Minibinder design against a DUF600 family protein

A phenylalanine on a strand, close to a helical tyrosine, was the most distinctive residue of this site on a DUF600 family protein from Eubacteriales. The starting binder was a 63-residue miniprotein. All structures and effects on binding described here came from a structure prediction model, and none from a laboratory test.

Target sequence (possibly one domain of the protein): MKAGDGLKSNQIHEDPKRLQEFYERIGNLLFSLLPDNWDHVVMGYFLEGEDHVPHQQILYDAQGGGDYLDLMEKVWDNETLEDAVLDLGDICAAMQEYCKSCGDDWQSITFRMQSDGSFSTQYDYNTIDYYDARYIQDWQSKSLD

Starting binder: MKKPRNIYHRFFPDDNGPITAIYETDEDGTADDSAIVYVIRDDEDGPTVEEITLKEFEERYLQ

Structure prediction before any mutation:
Amino acid sequence: MKAGDGLKSNQIHEDPKRLQEFYERIGNLLFSLLPDNWDHVVMGYFLEGEDHVPHQQILYDAQGGGDYLDLMEKVWDNETLEDAVLDLGDICAAMQEYCKSCGDDWQSITFRMQSDGSFSTQYDYNTIDYYDARYIQDWQSKSLD
Amino acid sequence: MKKPRNIYHRFFPDDNGPITAIYETDEDGTADDSAIVYVIRDDEDGPTVEEITLKEFEERYLQ
Repeated sequence: MKAGDGLKSNQIHEDPKRLQEFYERIGNLLFSLLPDNWDHVVMGYFLEGEDHVPHQQILYDAQGGGDYLDLMEKVWDNETLEDAVLDLGDICAAMQEYCKSCGDDWQSITFRMQSDGSFSTQYDYNTIDYYDARYIQDWQSKSLD
Repeated sequence: MKKPRNIYHRFFPDDNGPITAIYETDEDGTADDSAIVYVIRDDEDGPTVEEITLKEFEERYLQ
């Protein structure tokens, strides 16, 4: 281990094939949830507190719109959307357990995707105070530009 | 405290099918030429992973 102190700072620790599988499952679900005319979607999955209580945020914009829409506001009256959101949470939970097993114990993931299918992820390792309105406002502001 | 970790993923359609490039970046999406990029593609025998530098990735795939 000490002899391996040349650890590459830009090298991931997870198996890239496994990460790709999780990202594709997330992306495919988001494509199925969103209307045909969206440009950007941001999905957040947060483990709050010591009990790791999961929370989700899904925000998207319509093509050329200035405002982001909260997909979760549409779930309460749409059983198909509700099922897909539950599936998304299950994928994120499985991904977190996998990443944790690799030594990568993140507390939240932000998944950003454009309508052309390109995406990026950002992991955060700090303790999550999900019910602090400032935390969610900051996350939304940073994630939406 | 602990800094966020960014992982950049790019999906490229090409003549041989889509590829995915996975590598760490800083917040503005940049990385050193020596950064390791994992390029995933679908081959006849299933997905393959290629480990190359960002410099090699740009030369081969981003012309």

That phenylalanine was target F119, and the tyrosine Y23. The binder's first strand paired backbone to backbone with target F119, T121 and Y123, while its other strands faced the target's N10 to Q20 stretch. Each mutant was made from the parent, meaning the best design so far, and compared with it. All replacements were in the binder.

Mutant 1. K2F and D32L changed loop residues that had rested on target Y125 and grazed target N10, respectively. H9L removed a first-strand histidine lying against target Y23, F119 and T121. Predicted affinity fell sharply, and the model could not place the binder reliably. Leucine may have fitted poorly between the paired strands and Y23, but any of the replacements could have been responsible.

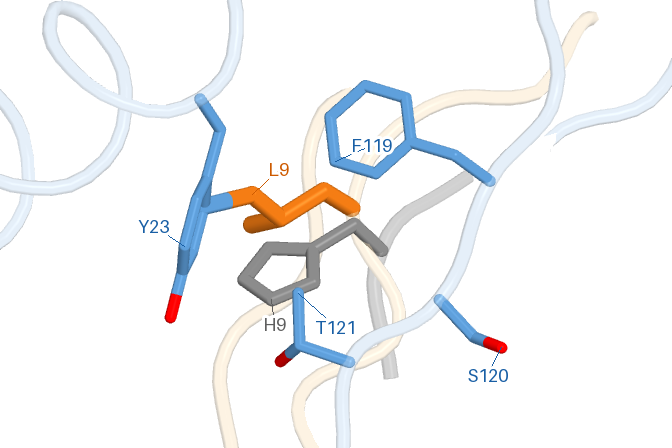
H9L beside target Y23, F119 and T121, with the old side chain gray, the new one orange and target residues blue. Only one of the repeated predictions is pictured each time, with dashes for its possible hydrogen bonds; the text counts only contacts that most of the models share.

Mutant 2. H9L was combined with P4L, at a loop proline touching target Q122, and Y38R, at a third-strand tyrosine that hydrogen-bonded to target Q11 and covered I12 and P16. This was a much poorer predicted binder, with no dependable binding arrangement. Leucine at 9 was again a suspect, as was a charge aimed at nonpolar I12 and P16.

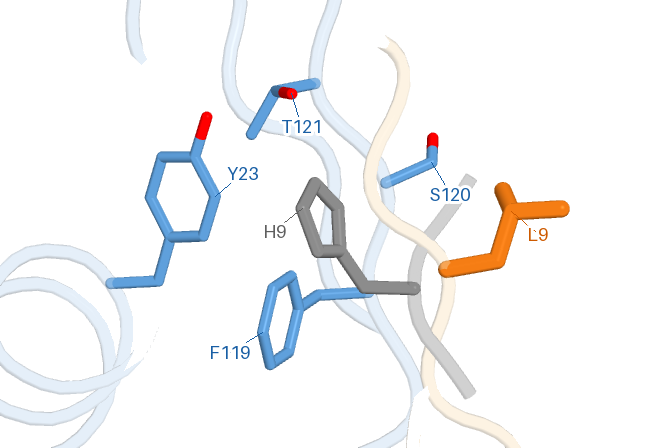
H9L with target Y23, F119, S120 and T121.

Mutant 3. R5H replaced an arginine that formed salt bridges with target E14 and D104, I7V shortened a side chain against target Y123, and E24L altered a second-strand contact with target N10. Predicted affinity fell, and the docking became uncertain. Histidine, short and mostly neutral, would be unlikely to keep those salt bridges, though its effect was not isolated.

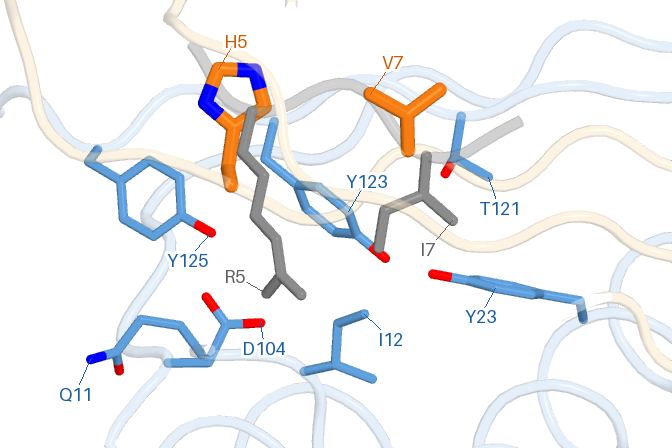
R5H and I7V near target I12, Y23, D104, Y123 and Y125.

Mutant 4. N6M and F11W changed first-strand residues that touched target Q122 and skimmed G117, respectively, while Y38L removed the ring over target Q11, I12 and P16. The result was a far poorer predicted binder. No trustworthy complex emerged to show whether the lost ring, the bulky tryptophan or the methionine mattered most.

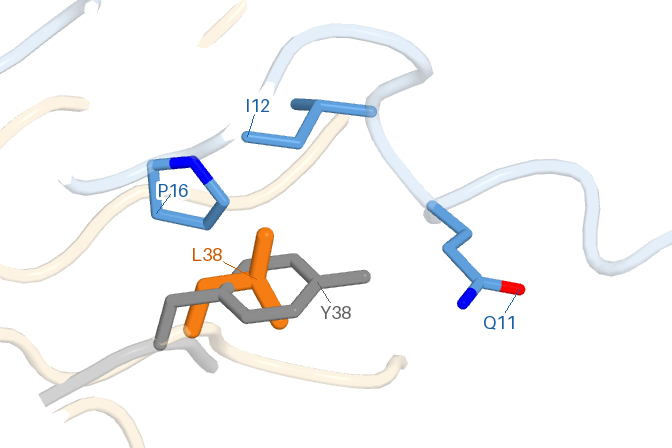
Y38L, laid onto the parent's pose, with target Q11, I12 and P16.

Mutant 5. K3Y changed a loop lysine on the fringe of target Y125, H9I replaced the histidine by target Y23 and F119, and I40E replaced a third-strand contact with target P16 and Q20. Predicted affinity dropped steeply, leaving the binder's position unresolved. Both a branched side chain at 9 and a partly buried charge at 40 were plausible causes.

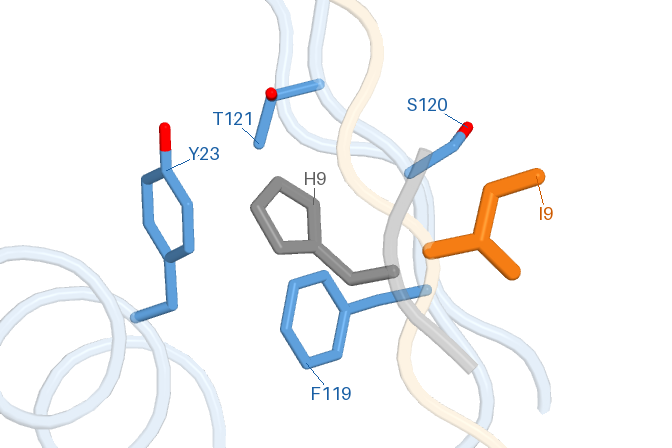
H9I next to target Y23, F119 and T121.

Mutant 6. K2R changed the lysine on target Y125, H9G removed the side chain against target Y23, F119 and T121, and P47I replaced a fourth-strand proline that just reached target K17. Predicted affinity rose, and this became the parent. R2 formed a salt bridge with target D104, I47 settled against K17, and G9 kept the backbone pairing with F119. Binder Y8 and R10 now met target S118, and binder F11 met Y23, although binder T20 lost its hydrogen bond to target Q20. Glycine probably let the strand lie closer, but the credit belonged to the set.

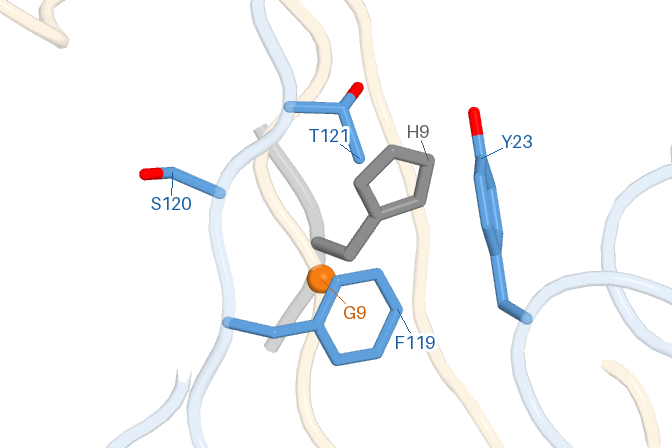
H9G with target Y23, F119, S120 and T121.

Mutant 7. I22L alone changed a second-strand isoleucine nestled among target I12, P16, L19, Y23 and F119. It was a poorer predicted binder. Leucine kept Y23 and F119 but exchanged the other nonpolar partners for Q20. Despite new hydrogen bonds elsewhere, isoleucine's branching near the backbone seemed to fill this hollow better.

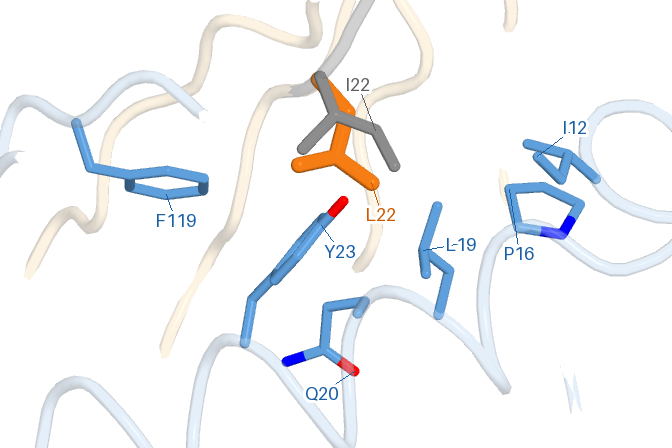
I22L among target I12, P16, L19, Q20, Y23 and F119.

Mutant 8. Y8E replaced a first-strand tyrosine lying over target S118 and F119. The mutant was a better predicted binder and took over as parent. The glutamate rested on target S120, and binder F11 gained contact with target M113. A flexible polar side chain may have suited these serines better than a ring, although no new salt bridge or hydrogen bond explained the gain.

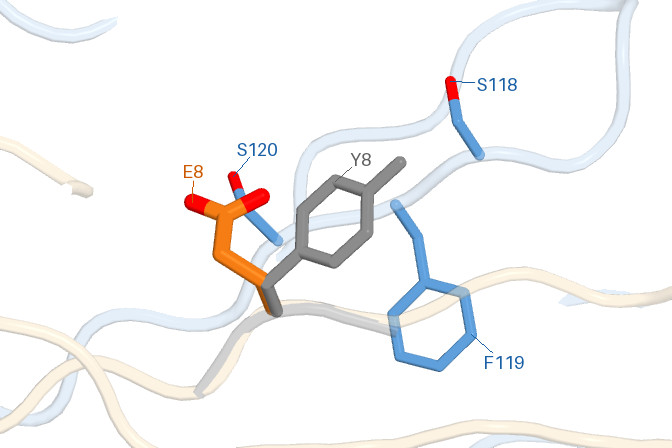
Y8E beside target S118, F119 and S120.

Mutant 9. K3P changed the lysine bordering target Y125, and R10Y replaced an arginine that touched target S118 and formed a salt bridge with D116. F11R replaced a ring set among target Y23, E24, M113, G117 and F119. Predicted affinity declined. Y10 kept only S118, while R11 paired with target E24 but gave up the nonpolar contacts and the backbone bond to G117. The new charge pair apparently did not repay these losses.

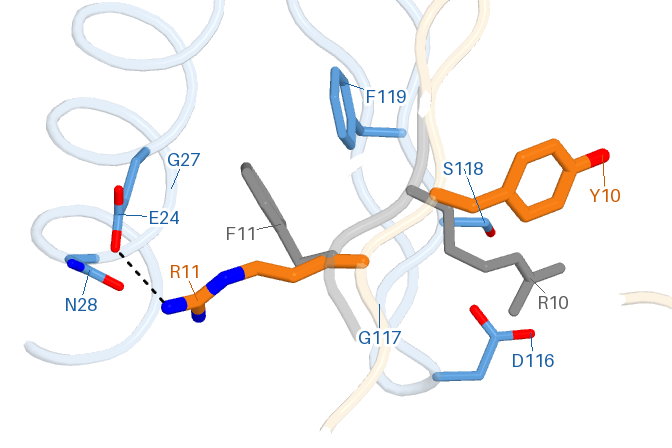
F11R and R10Y near target E24, D116, G117, S118 and F119.

Mutant 10. F11R alone tested the ring that sat against target Y23, M113 and F119. This too was a poorer predicted binder. The arginine touched target G117 and made a backbone hydrogen bond with S118, but left the nonpolar patch, and binder R10 lost its salt bridge to target D116. The ring probably anchored this end of the strand.

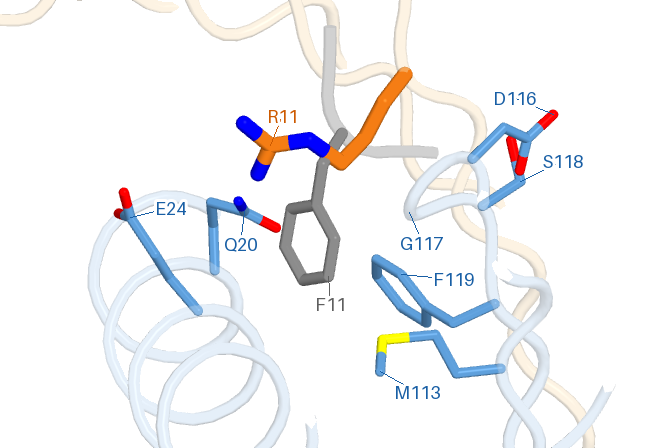
F11R with target E24, M113, D116, G117 and F119.

Mutant 11. I22L, at the contact with target I12, P16, Y23 and F119, was joined by Y38F, which removed the hydroxyl from the ring on target I12 and P16. Predicted affinity fell a long way. The binder shifted, L22 traded P16 for Q20, F38 added target H13, and binder R5 lost its salt bridges to target E14 and D104. Leucine had been unfavorable alone, but the larger drop could not be assigned to either replacement.

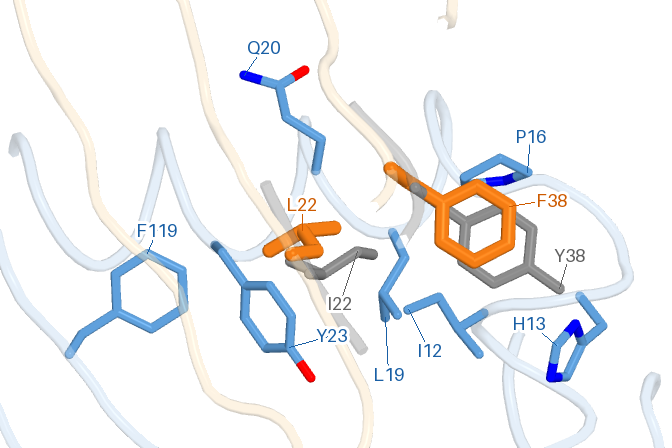
I22L and Y38F around target I12, H13, P16, Y23 and F119.

Mutant 12. R5P replaced the arginine bound to target E14, D104 and the Y123 backbone. Y38T and I40T shrank the side chains on target I12 and P16 and on Q20, respectively. A much poorer predicted binder resulted, without a credible docked structure. Proline lacks both the charge and the backbone NH of arginine, and the threonines probably covered less surface.

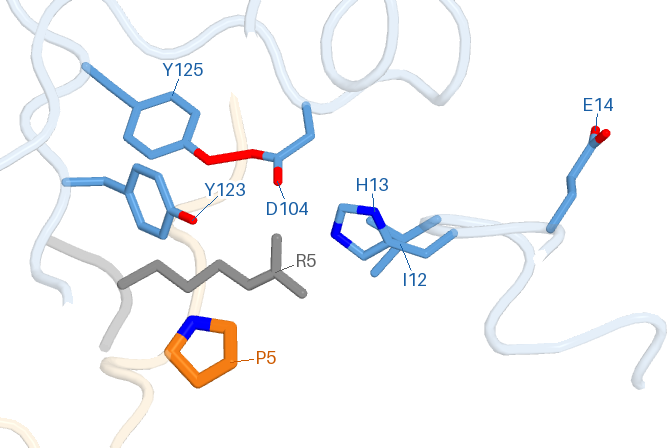
R5P near target E14, D104, Y123 and Y125.

Mutant 13. R2Q removed a charge paired with target D104, I7W enlarged the residue between target I12, Y23 and Y123, and P18D changed a loop proline grazing target E24. Predicted affinity went down. Q2 bonded to the backbone of target G103 and D105, W7 moved to target L19 and Y23, and D18 lay near the like charge of target E24. Binder R5 lost its bonds to D104 and the Y123 backbone, suggesting a disturbed strand.

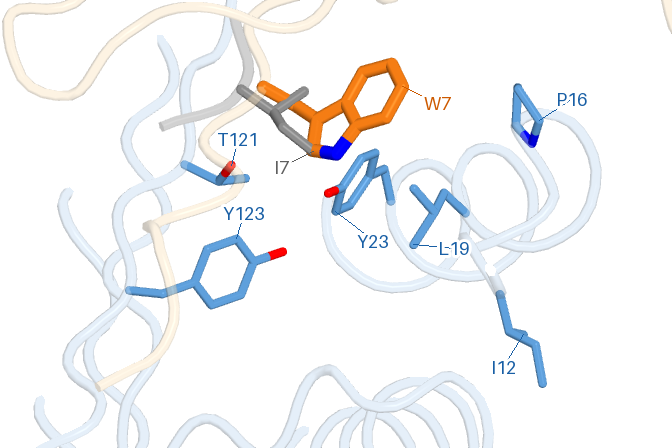
I7W among target I12, L19, Y23, T121 and Y123.

Mutant 14. I7W alone replaced the isoleucine touching target I12, Y23 and Y123. The fall in predicted affinity was large. Tryptophan kept the pairing with target T121 but again left I12 and Y123 for L19, and binder R5 suffered the same losses. The indole was probably too big to let the neighboring strand segment seat properly. The contacts did not explain why mutant 13 had fared less badly.

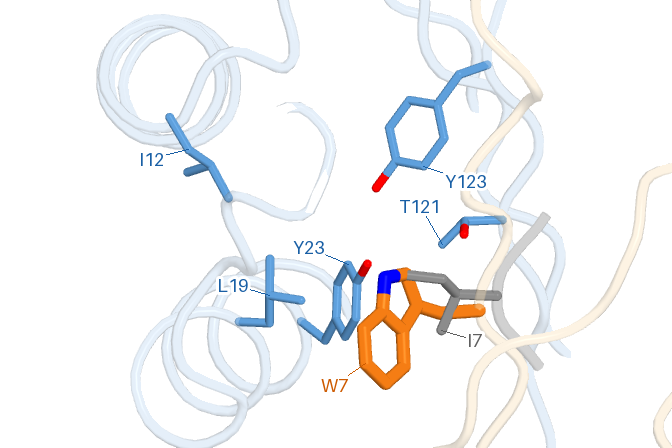
I7W with target I12, L19, Y23, T121 and Y123.

Mutant 15. R10Y, at the arginine paired with target D116, came with D42M, at a third-strand position without steady target contact. This was a poorer predicted binder. Y10 touched only target S118, M42 stayed off the interface, and binder N6 lost a hydrogen bond to target Q122. The missing salt bridge may have contributed, but the replacements were not separated.

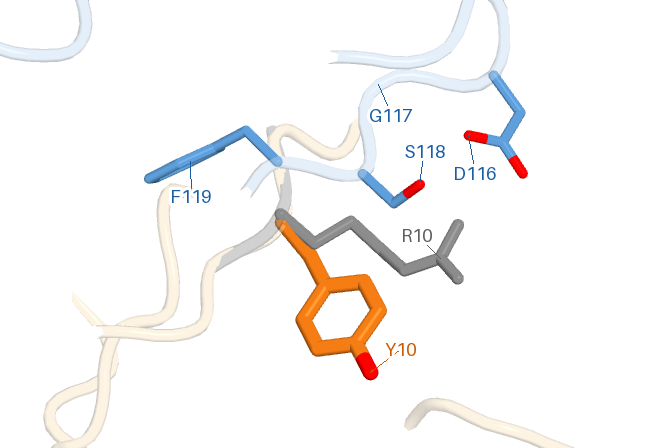
R10Y beside target D116, G117 and S118.

Mutant 16. R10I alone replaced the same arginine on target D116 and S118. Predicted affinity fell. Isoleucine kept the S118 contact but had no way to hydrogen-bond through its side chain, so it was probably a poor match for this polar surface.

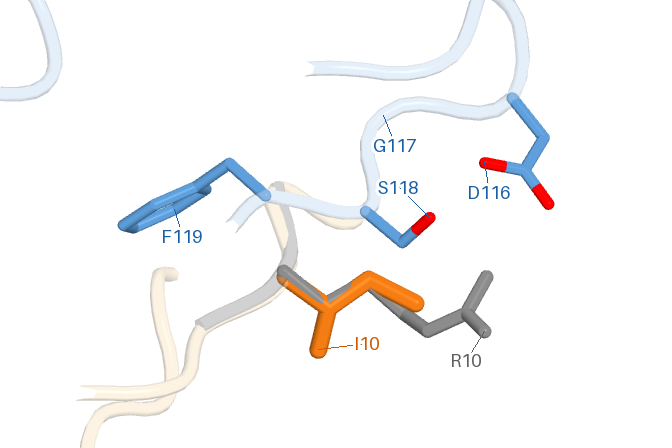
R10I beside target D116, G117 and S118.

Mutant 17. R2K and G9H restored starting residues in place of the arginine on target D104 and Y125 and the glycine paired with target F119. The mutant was a far poorer predicted binder, and its placement was unreliable. Histidine may have crowded the closely seated strand, although the starting design had docked with it and lysine could have shared the blame.

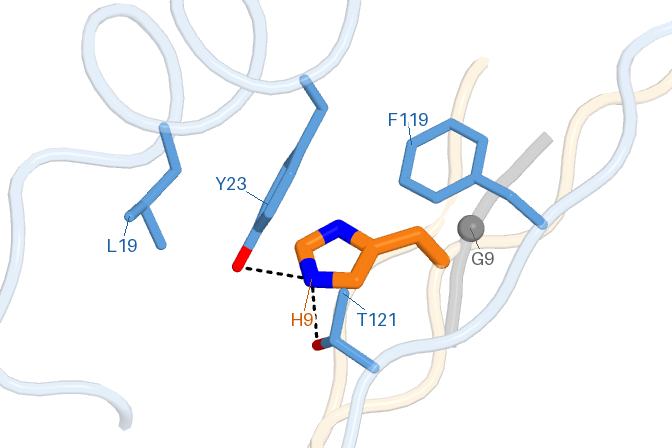
G9H near target L19, Y23, F119 and T121.

Mutant 18. M1N and I36P changed a terminal residue that brushed target N126 and a third-strand residue that brushed target N10. R10Y again replaced the partner of target D116. Predicted affinity rose, and all three were carried forward. N1 hydrogen-bonded to N126, P36 touched target L7, and Y10 lay on S118 without the salt bridge. Since earlier R10Y mutants had lost ground, the gain more likely came from M1N, I36P or the combination.

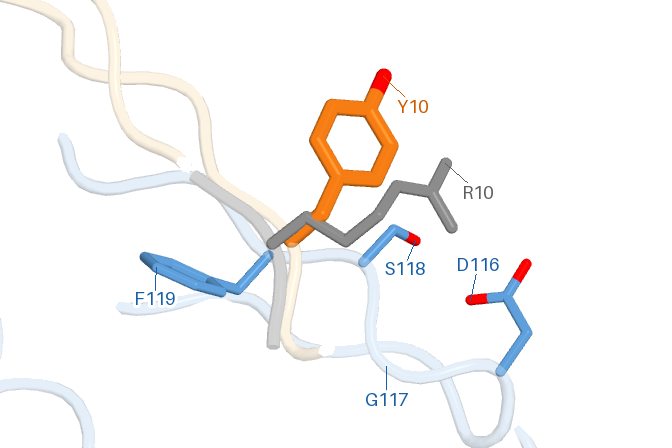
R10Y with target D116, G117, S118 and F119.

Mutant 19. N6V replaced the asparagine hydrogen-bonded to target Q122, and Y38F changed the ring that by then touched only target P16. This was a better predicted binder and became the parent. V6 lay against Q122, and F38 covered both target I12 and P16. Valine favors strands and phenylalanine suits a nonpolar patch, so either may have helped; unlike mutant 11, this design retained I22.

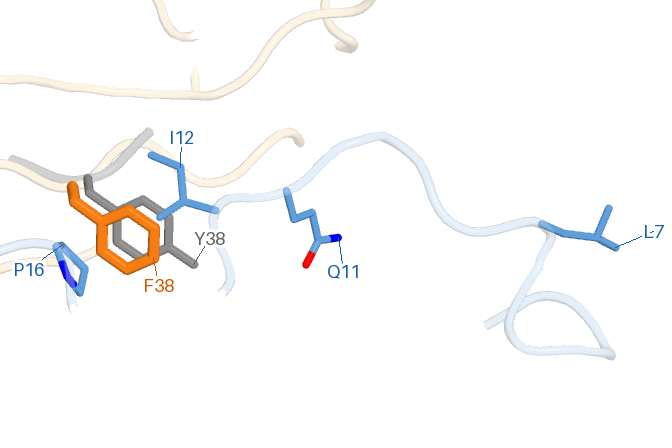
Y38F near target L7, Q11, I12 and P16.

Mutant 19 was the best design overall, a far better predicted binder than the start, with a confidently modelled interface. It carried M1N, K2R, N6V, Y8E, H9G, R10Y, I36P, Y38F and P47I.

Final binder: NRKPRVIEGYFFPDDNGPITAIYETDEDGTADDSAPVFVIRDDEDGITVEEITLKEFEERYLQ

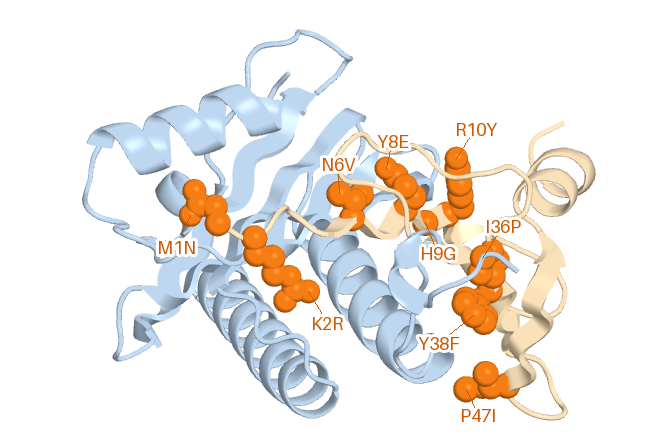
The whole final complex, with the target pale blue, the binder pale orange and side chains that differ from the start as orange spheres.

The predictions favored a binder strand paired closely with target G117, F119, T121 and Y123, with arginine at binder position 5 reaching target E14 and D104 and glycine at 9. Single replacements supported isoleucines at binder 7 and 22, against the nonpolar surface around target I12 and Y23, and phenylalanine at 11, against target Y23, M113 and F119. They also favored glutamate over tyrosine at 8 and arginine over isoleucine at 10, although the best design managed with tyrosine at 10. Evidence from combinations pointed to an aromatic ring at binder 38 over target I12 and P16, valine at 6, arginine at 2 by target Y125, and isoleucines at 40 and 47 by target Q20 and K17. The clearest things to avoid were tryptophan at 7, arginine at 11 and leucine at 22. Bulky side chains at 9, and loss of the arginine at 5 or the ring at 38, were also disfavored, though only ever tested alongside other replacements.